User: The target is a DUF2795 domain-containing protein from unclassified Candidatus Melainabacteria: MGERGPLPGHAYGAAAVASIFKNADFPMSKDDIMQKYGDREIEYTKGNPVKVKDVLSNIPSETFNSPADLEHAFHEKLS

The starting binder is an antibody Fv: VH: QVQLQESGPGLVKPSETLSLTCTVSGGSISGQKWSWVRQPPGKGLEWIGYINPYLHTVYNPSLKSRLTISVDMSKSQFSLTLSSATAADTAVYYCARVNSSRKGPYIDYWGQGTLVTVSS VL: DIVMTQSPLSLPVTPGEPASISCRSSQSRGPYQEIYQLAWYLQKPGQSPQLLIYLISNRFSGVPDRFSGSGSGTDFTLKISRVEAEDVGVYYCMQSLQSPYTFGQGTRLEIK

Computed backbone of the complex, before any changes:
């Protein structure tokens, strides 16, 4: 078994973002994301768990209008 | 209907701290985002920053090193300080409410404004 | 910072005629098909600004229906179908998609 895909029950990259925010209603403010999800950990790259608040705290965006907008912010900060 | 009223000294000496307070009435100060905006005489509007319901502040980078915004829930007030004032800080200062609903953010209510002059 | 550029900067209008004000942003945020957080404000002589339009096209409570907003991408427009004397003042667009919030330079509407 290779290590090319995530382990069962784990998601990385865009799938990790989608899993964490699957029930979020967009548009959603950065403030609400920080309140509701800030302490959640996301393993965007394997072996590197980070808190949502640590990723989003220094970006200028005030609102994420879609799940794609939010994933893009994670991608830019963590890739 | 929420109402906002600025108060503070109208004259500040250069190098001293500009300090203003906004009193909120007709609505709750808690759970809201509160902002300051300024307008130099005869010029346009410049956003200063806000404090959010979780007490996190966001400041205009042009002012960030000198700027503090805070809230006093018990007095239903939020405040602005801007240290090391210069003549460039002369402006009408507005306090404002930021609507942060799903269709926001946008400023929906403004105070009446107060002129602060920075002069020796 | 997103720069908002208004045109015209001065707009003399005869009462009863239409008026149109343009606002352009320095950034389109690319492929994210989203509503741009753009608002319009009117500052009447001697008064604080007041909200007219939010989220490009939504009229704020109490704003007459002669005011309408439109736009997409980087180009936004405020229209007044029939200008009245009470519409005199300076109009500002503002983006709040990202910090810092930024205003256009203002458009002064005057009655001829």
């Amino acid at each position: 078994m290779g290590e090319r895909g995530p382990l069962p029950g784990h998601a990385y990259g865009a799938a990790a973002v989608a899993s964490i925010f699957k029930n979020a209603d967009f548009p959603m403010s950065k403030d609400d994301i920080m309140q509701k999800y800030g302490d959640r950990e996301i393993e965007y790259t394997k072996g590197n768990p980070v808190k949502v608040k640590d990723v989003l705290s220094n970006i200028p965006s005030e609102t994420f209008n879609s799940p794609a907008d939010l994933e893009h912010a994670f991608h830019e900060k963590l890739s | 209907q929420v109402q906002l009223q600025e108060s503070g000294p109208g004259l500040v000496k250069p190098s001293e701290t500009l300090s203003l307070t906004c009193t909120v009435s007709g609505g709750s100060i808690s759970g809201q985002k509160w902002s300051w905006v300024r307008q130099p005489p005869g010029k346009g509007l410049e956003w200063i920053g806000y404090i959010n319901p979780y007490l996190h502040t966001v400041y205009n980078p042009s002012l960030k090193s000198r700027l503090t915004i805070s809230v006093d829930m018990s007095k239903s007030q939020f405040s602005l300080t801007l240290s090391s004032a210069t003549a460039a800080d002369t402006a009408v200062y507005y306090c404002a409410r930021v609507n942060s609903s799903r269709k926001g953010p946008y400023i929906d209510y403004w105070g009446q404004g107060t002129l602060v002059t920075v002069s020796s | 910072d997103i720069v908002m550029t208004q045109s015209p900067l001065s707009l003399p209008v005869t009462p009863g005629e239409p008026a149109s004000i343009s606002c352009r942003s320095s950034q389109s945020r690319g492929p994210y098909q989203e509503i741009y957080q753009l608002a319009w404000y009117l500052q009447k002589p001697g008064q604080s600004p007041q909200l007219l339009i939010y989220l490009i096209s939504n009229r704020f409570s109490g704003v007459p229906d002669r005011f309408s907003g439109s736009g997409s991408g980087t180009d936004f427009t405020l229209k007044i179908s029939r200008v009245e004397a009470e519409d005199v003042g300076v109009y500002y667009c503002m983006q709040s998609l990202q910090s810092p919030y930024t205003f256009g330079q203002g458009t002064r509407l005057e009655i001829k």

Where do they meet?

Advisor: On an acidic stretch of the target's helices and loops. Every structure and binding outcome here is computed, not measured. Numbering runs sequentially along each chain.

Target E62 is surrounded by VH K33, Y50 and P105 and VL L97 and Y101. Target D31 meets VH K33, N52 and Y54. Other VL residues reach target P60, T63, N65 and H72.

User: The first step is VL Q37V/L97I/Y101R. Q37 touches target T63 and hydrogen-bonds to N65, while Y101 and the L97 backbone hydrogen-bond to target E62. Should this variant bind worse than the start?

Advisor: Yes, it is predicted to bind far worse, so the start remains the baseline. No reliable pose emerges. Disturbing the contacts with target E62 and N65 may be responsible, but no single mutation can be blamed.

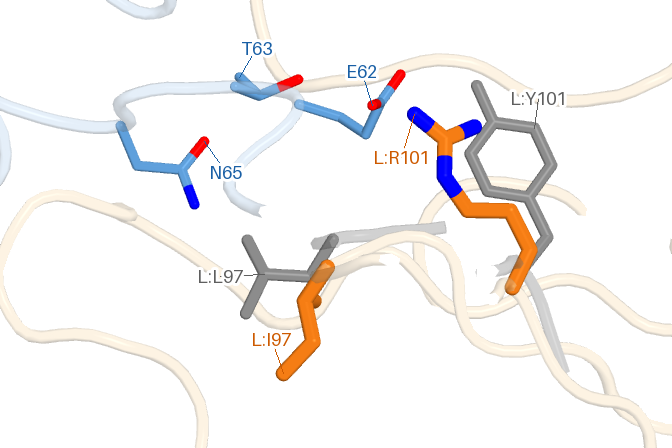
VL L97I/Y101R overlaid on the earlier pose, with old side chains gray, new ones orange, and target E62, T63 and N65 blue. Dashes in these pictures mark polar contacts in a single prediction; some don't hold up in repeat predictions, and the text doesn't count them.

User: VL Y32 rests against target H72. What would you expect Y32F to do to binding?

Advisor: Probably nothing, so the baseline stays. Phenylalanine only grazes target A68 and D69, suggesting that the hydroxyl and the H72 contact contribute little.

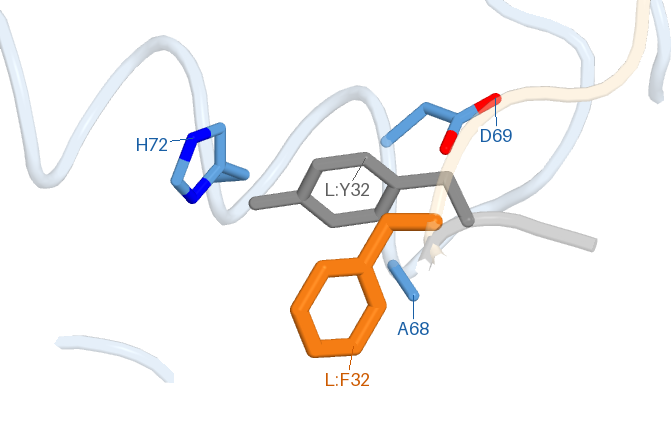
VL Y32F beside target A68, D69 and H72.

User: VH Y54 lies against target D31 and Q35, VL Y32 against target H72, and VL Y101 against target E62. Good or bad for binding: VH Y54M with VL Y32F/Y101L?

Advisor: Very bad, by prediction, and the complex cannot be placed with confidence. Y32F alone is neutral, so suspicion falls on the other two mutations. Leucine cannot supply tyrosine's hydrogen bond to target E62, though that loss is not isolated.

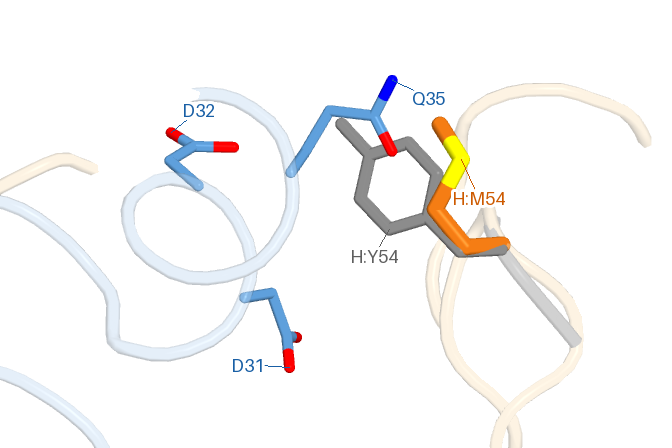
VH Y54M overlaid on the earlier pose, with target D31, D32 and Q35.

User: VL L97 makes a backbone-to-backbone hydrogen bond with target E62. Which binds more tightly, L97D or the baseline?

Advisor: The baseline is predicted to. The variant has no dependable pose. Aspartate could make the same backbone bond, so a plausible cause is its negative charge near target E62.

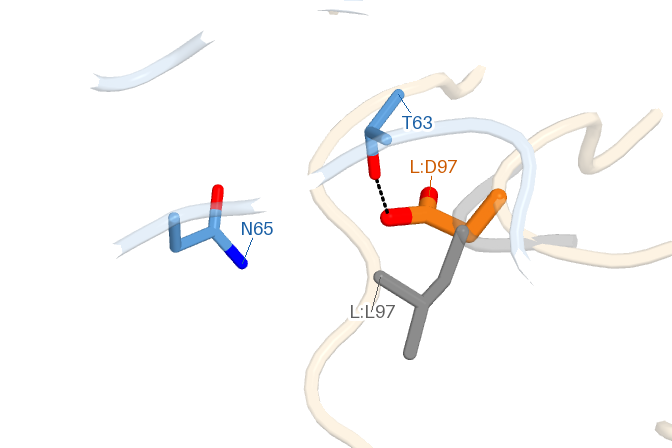
VL L97D with target T63 and N65.

User: Back to VL Y32, which contacts target H72. Should Y32H bind worse than the baseline?

Advisor: No, predicted binding is about the same. Histidine makes no lasting target contact, while the VH G104 backbone gains a hydrogen bond to target T63. The tyrosine seems replaceable, but the swap offers no advantage and is not kept.

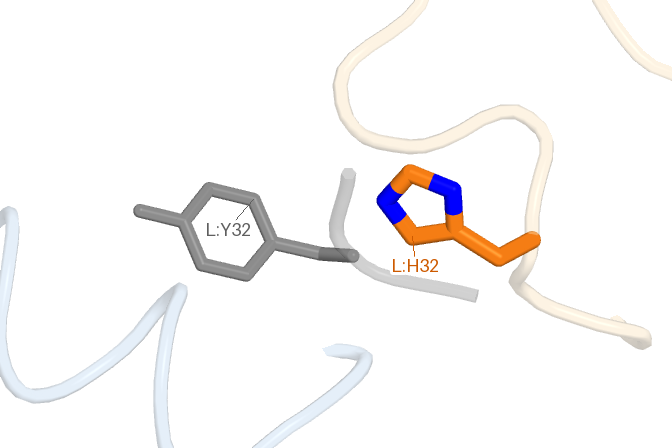
VL Y32H, with the old binder overlaid on the new pose and no target residue close enough to draw.

User: VH Y50 and VL Y101 both touch and hydrogen-bond to target E62, and VL Y32 meets target H72. What should VH Y50R with VL Y32S/Y101R do to binding?

Advisor: Probably weaken it greatly. No trustworthy pose results. Arginine might seem a natural partner for glutamate, but two of them could crowd a space that the tyrosine rings fit, and repel nearby VH K33. Three simultaneous mutations leave that uncertain.

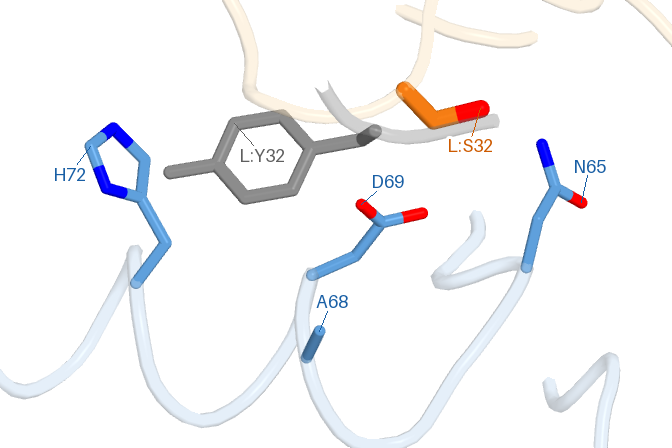
VL Y32S with target N65, A68, D69 and H72.

User: VH N52 touches target D31 and hydrogen-bonds to it. Is N52Y good or bad for binding?

Advisor: Good, according to the prediction, and it becomes the baseline. Tyrosine gives up the hydrogen bond but still lies against target D31. Its broad ring may cover this helical surface better than the short asparagine.

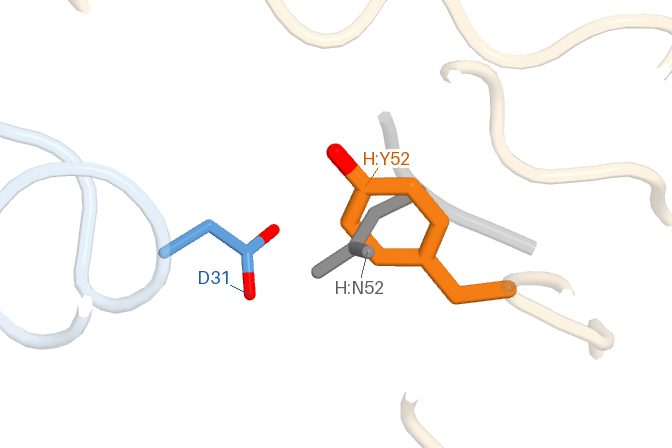
VH N52Y beside target D31.

User: In this baseline, VL E34 has a backbone hydrogen bond to target N65. Which binds more tightly, E34R or the baseline?

Advisor: E34R is predicted to, and it is carried forward with VH N52Y. Arginine only brushes target N65, so direct contacts don't explain the gain. Exchanging a negative charge for a positive one probably suits the acidic site.

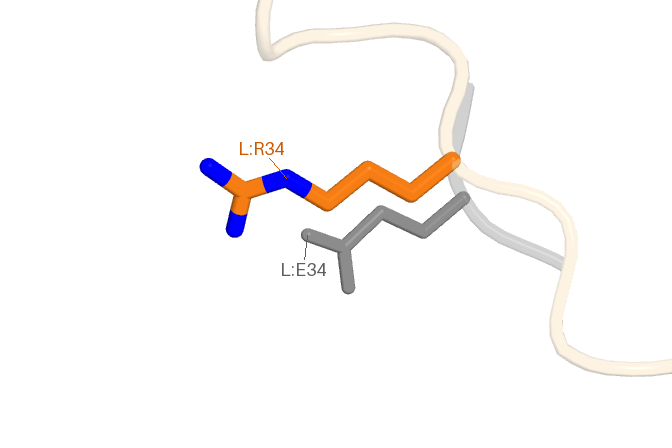
VL E34R, with no target residue near enough to show.

User: VH H56 hydrogen-bonds to target D31. Should H56I bind worse than the baseline?

Advisor: Yes, it is predicted to be worse, and the baseline stands. Isoleucine settles against target M34 and S57. VH Y52 gains a hydrogen bond to target Q35 and VH L55 reaches target D31 and M34, while VL Y32 leaves target A68. In this setting, the added contacts apparently fail to repay the lost ones.

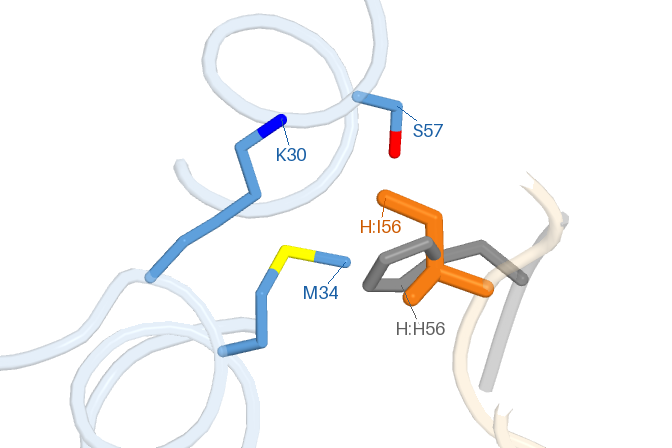
VH H56I with target K30, M34 and S57, the old binder overlaid on the new pose.

User: VH S101 has no stable contact with the target. What effect on binding do you expect from S101L?

Advisor: It probably weakens it. Leucine skims target S29, VH Y52 hydrogen-bonds to target Q35, and VH L55 meets target D31 and Q35. These gains don't explain the decline; perhaps the loop prefers a small polar residue here.

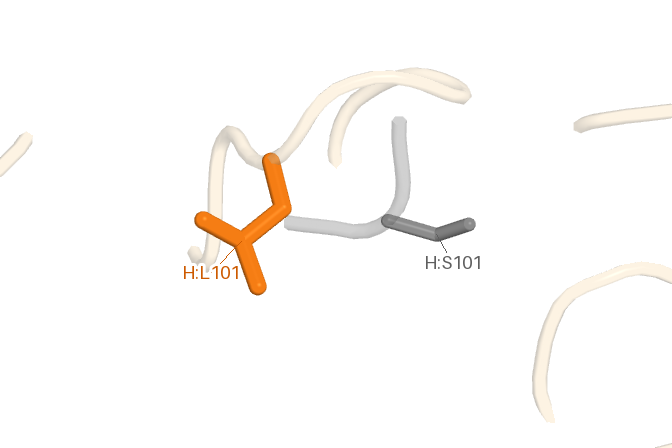
VH S101L, with no target residue within drawing range.

User: VH H56 bonds to target D31, the VL L97 backbone bonds to target E62, and VL R29 has no steady partner on the target. Good or bad: VH H56D with VL R29H/L97D?

Advisor: Very bad for predicted binding. The pose shifts, and VH D56 forms a salt bridge with target K30 and contacts M34, S57 and the N58 backbone. VL D97 keeps its backbone bond and adds a hydrogen bond to target T63, while VL H29 stays unengaged. However, VL contacts with target P60, N65 and A68 are lost. Adding two acids and removing an arginine plausibly costs more against this acidic surface than the new bonds return.

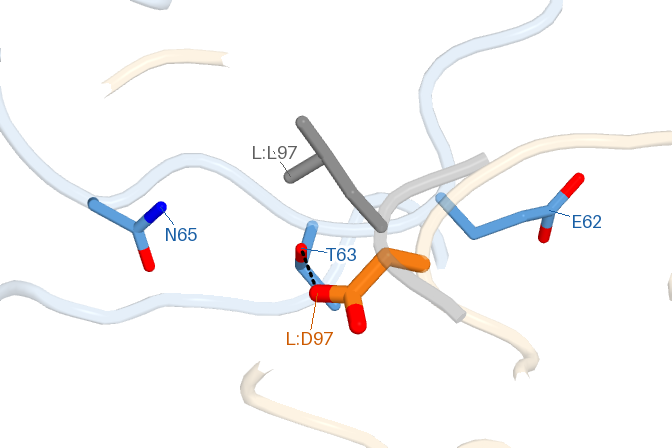
VL L97D with target E62, T63 and N65.

User: Next is VL R29N/Q37D/S99T. R29 has no regular target contact, Q37 meets target T63 and N65, and S99 hydrogen-bonds to the backbone of target P60. Does the variant or the baseline bind more tightly?

Advisor: The baseline, by a wide predicted margin. The variant's pose is too uncertain to read. It again makes the binder more negative, which may matter, but the mutations' effects cannot be separated.

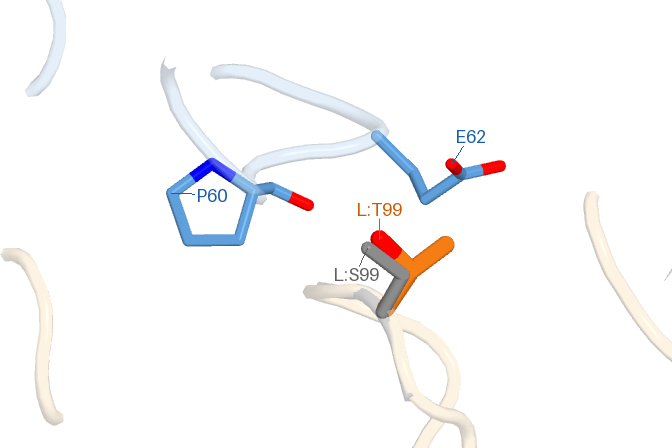
VL S99T overlaid on the earlier pose, with target P60 and E62.

User: VH R102 lightly touches target D25, P27, M28, S29 and T63. Should R102L bind worse than the baseline?

Advisor: Yes, weaker binding is expected. Leucine sits against target D32, and VH L55 gains contact with target D31 and Q35. A flexible positive side chain likely suits these aspartates better than a hydrophobic one, even when its contacts are light.

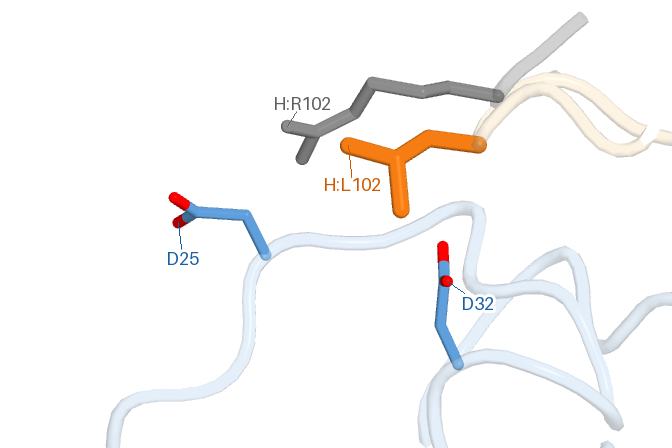
VH R102L with target D25 and D32.

User: VL Y32 now rests on target A68 and H72. What would Y32G do to binding strength?

Advisor: Probably nothing, and the baseline is unchanged. Glycine just reaches target N65 and D69. VL Q37 loses target T63 and N65, and VL S99 loses a bond to target P60, while VH K33, Y52 and L55 gain contacts around target D31 and Q35. The VH gains may offset the VL losses.

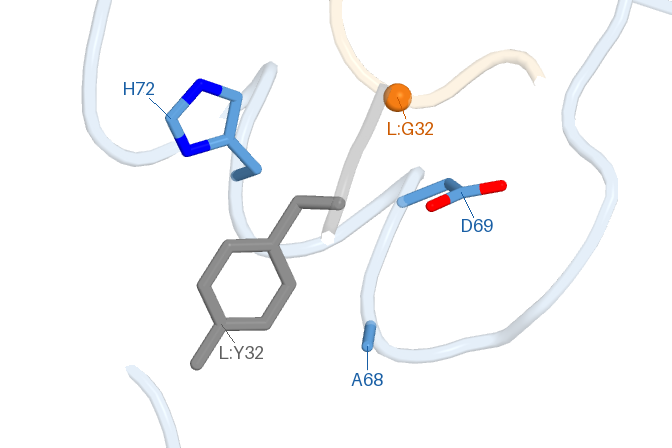
VL Y32G with target A68, D69 and H72.

User: VL Y36 only grazes target N65. Is Y36H good or bad for binding?

Advisor: Neither, in the prediction, so tyrosine stays. Histidine makes the same faint contact, and VH R102 gains a hydrogen bond to the backbone of target P27. The position seems too peripheral for this swap to matter.

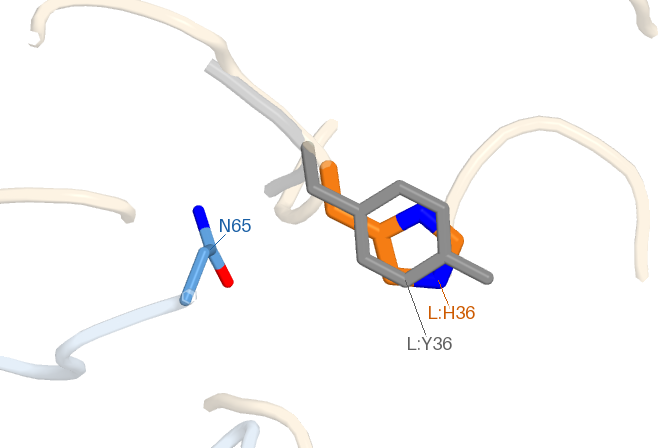
VL Y36H beside target N65.

User: VL P31 makes no persistent target contact. Which binds more tightly, P31G or the baseline?

Advisor: Neither; they are predicted to be equivalent, and proline stays. Glycine also finds no steady partner, and VL Y32 loses its contact with target A68. Proline's rigidity appears unnecessary here.

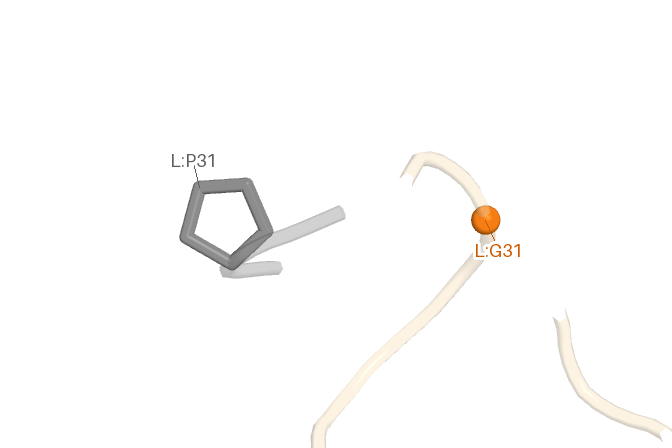
VL P31G, with the old binder overlaid on the new pose and no target residue close enough to show.

User: VH H56 bonds to target D31, VL I35 has no stable target contact, and VL S99 bonds to the backbone of target P60. Should VH H56I with VL I35Y/S99T bind worse than the baseline?

Advisor: No, it is predicted to bind better, and all three mutations enter the baseline. VL Y35 lies against target P27, and VL T99 keeps the bonds to target P60 while also touching E62. VH I56 meets target M34 and S57, VH L55 reaches target D31 and M34, and VH Y52 hydrogen-bonds to target Q35. VL Q37 loses target T63 and N65. Since H56I alone is unfavorable, the gain probably comes from the added VL packing or from the combination.

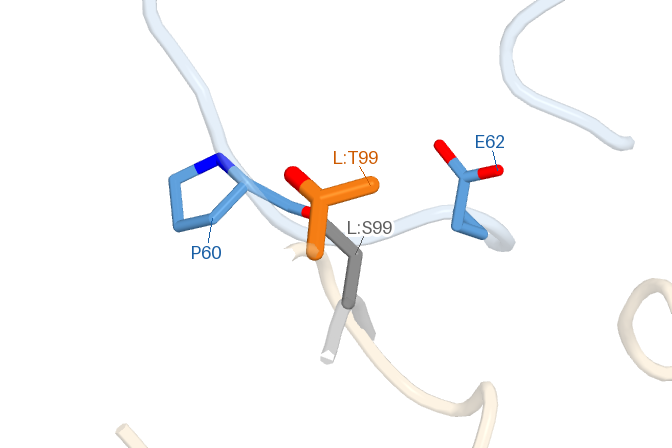
VL S99T with target P60 and E62.

User: VL L97 still pairs its backbone with that of target E62. What do you expect L97Y to do to binding?

Advisor: Probably nothing, so leucine stays. Tyrosine preserves the backbone bond. Taken with L97D, this suggests that the position accepts a large neutral side chain more readily than an acid.

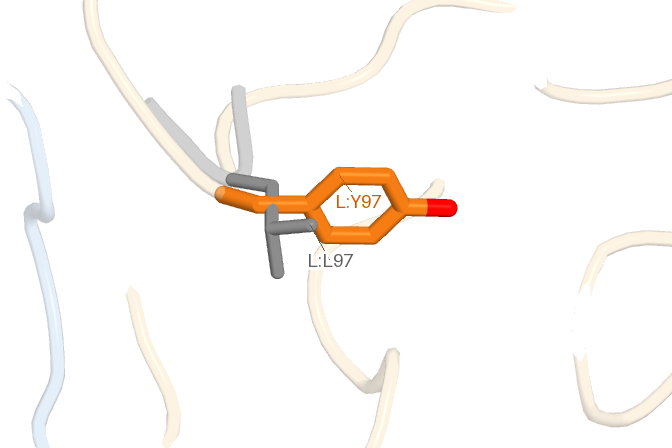
VL L97Y, with no target residue near enough to draw.

User: Which design is best overall?

Advisor: The one with VH N52Y/H56I and VL E34R/I35Y/S99T. It is predicted to bind far better than the start, with a confidently modelled interface.

Its sequence is: VH: QVQLQESGPGLVKPSETLSLTCTVSGGSISGQKWSWVRQPPGKGLEWIGYIYPYLITVYNPSLKSRLTISVDMSKSQFSLTLSSATAADTAVYYCARVNSSRKGPYIDYWGQGTLVTVSS VL: DIVMTQSPLSLPVTPGEPASISCRSSQSRGPYQRYYQLAWYLQKPGQSPQLLIYLISNRFSGVPDRFSGSGSGTDFTLKISRVEAEDVGVYYCMQSLQTPYTFGQGTRLEIK

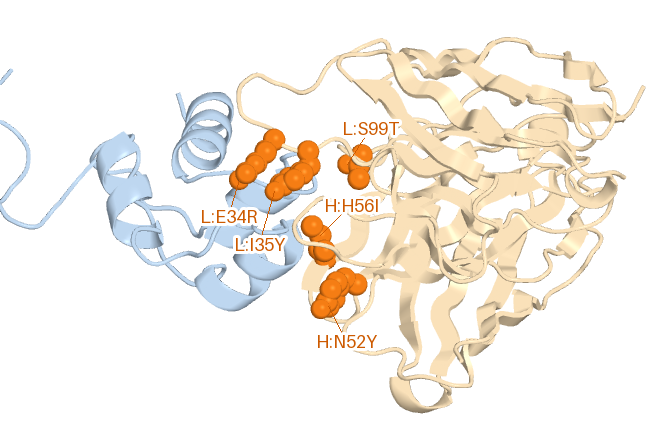
The whole final complex, with the target pale blue, the binder pale orange, and side chains that differ from the start as orange spheres.

User: What does this target want from a binder?

Advisor: The predictions favor keeping target E62 enclosed, with hydrogen-bonding tyrosines at VH 50 and VL 101, packing from VH P105, and VH K33 forming salt bridges to both target E62 and D31. The VL L97 and T99 backbones hold the same target loop at E62 and P60. Support for this core comes mostly from modelled contacts and combined mutations.

Along target D31 to Q35, they favor an aromatic ring at VH 52, with VH L55 packing alongside. Isoleucine at VH 56, tyrosine at VL 35 and threonine at VL 99 are supported only as a set. Arginine is preferred at VL 34 and VH 102, whereas VL 31, 32 and 36 tolerate the single mutations tried.

They disfavor added acids, particularly at VL 97, leucine at VH 101 or 102, and combinations that replace the tyrosines around target E62, even with arginine.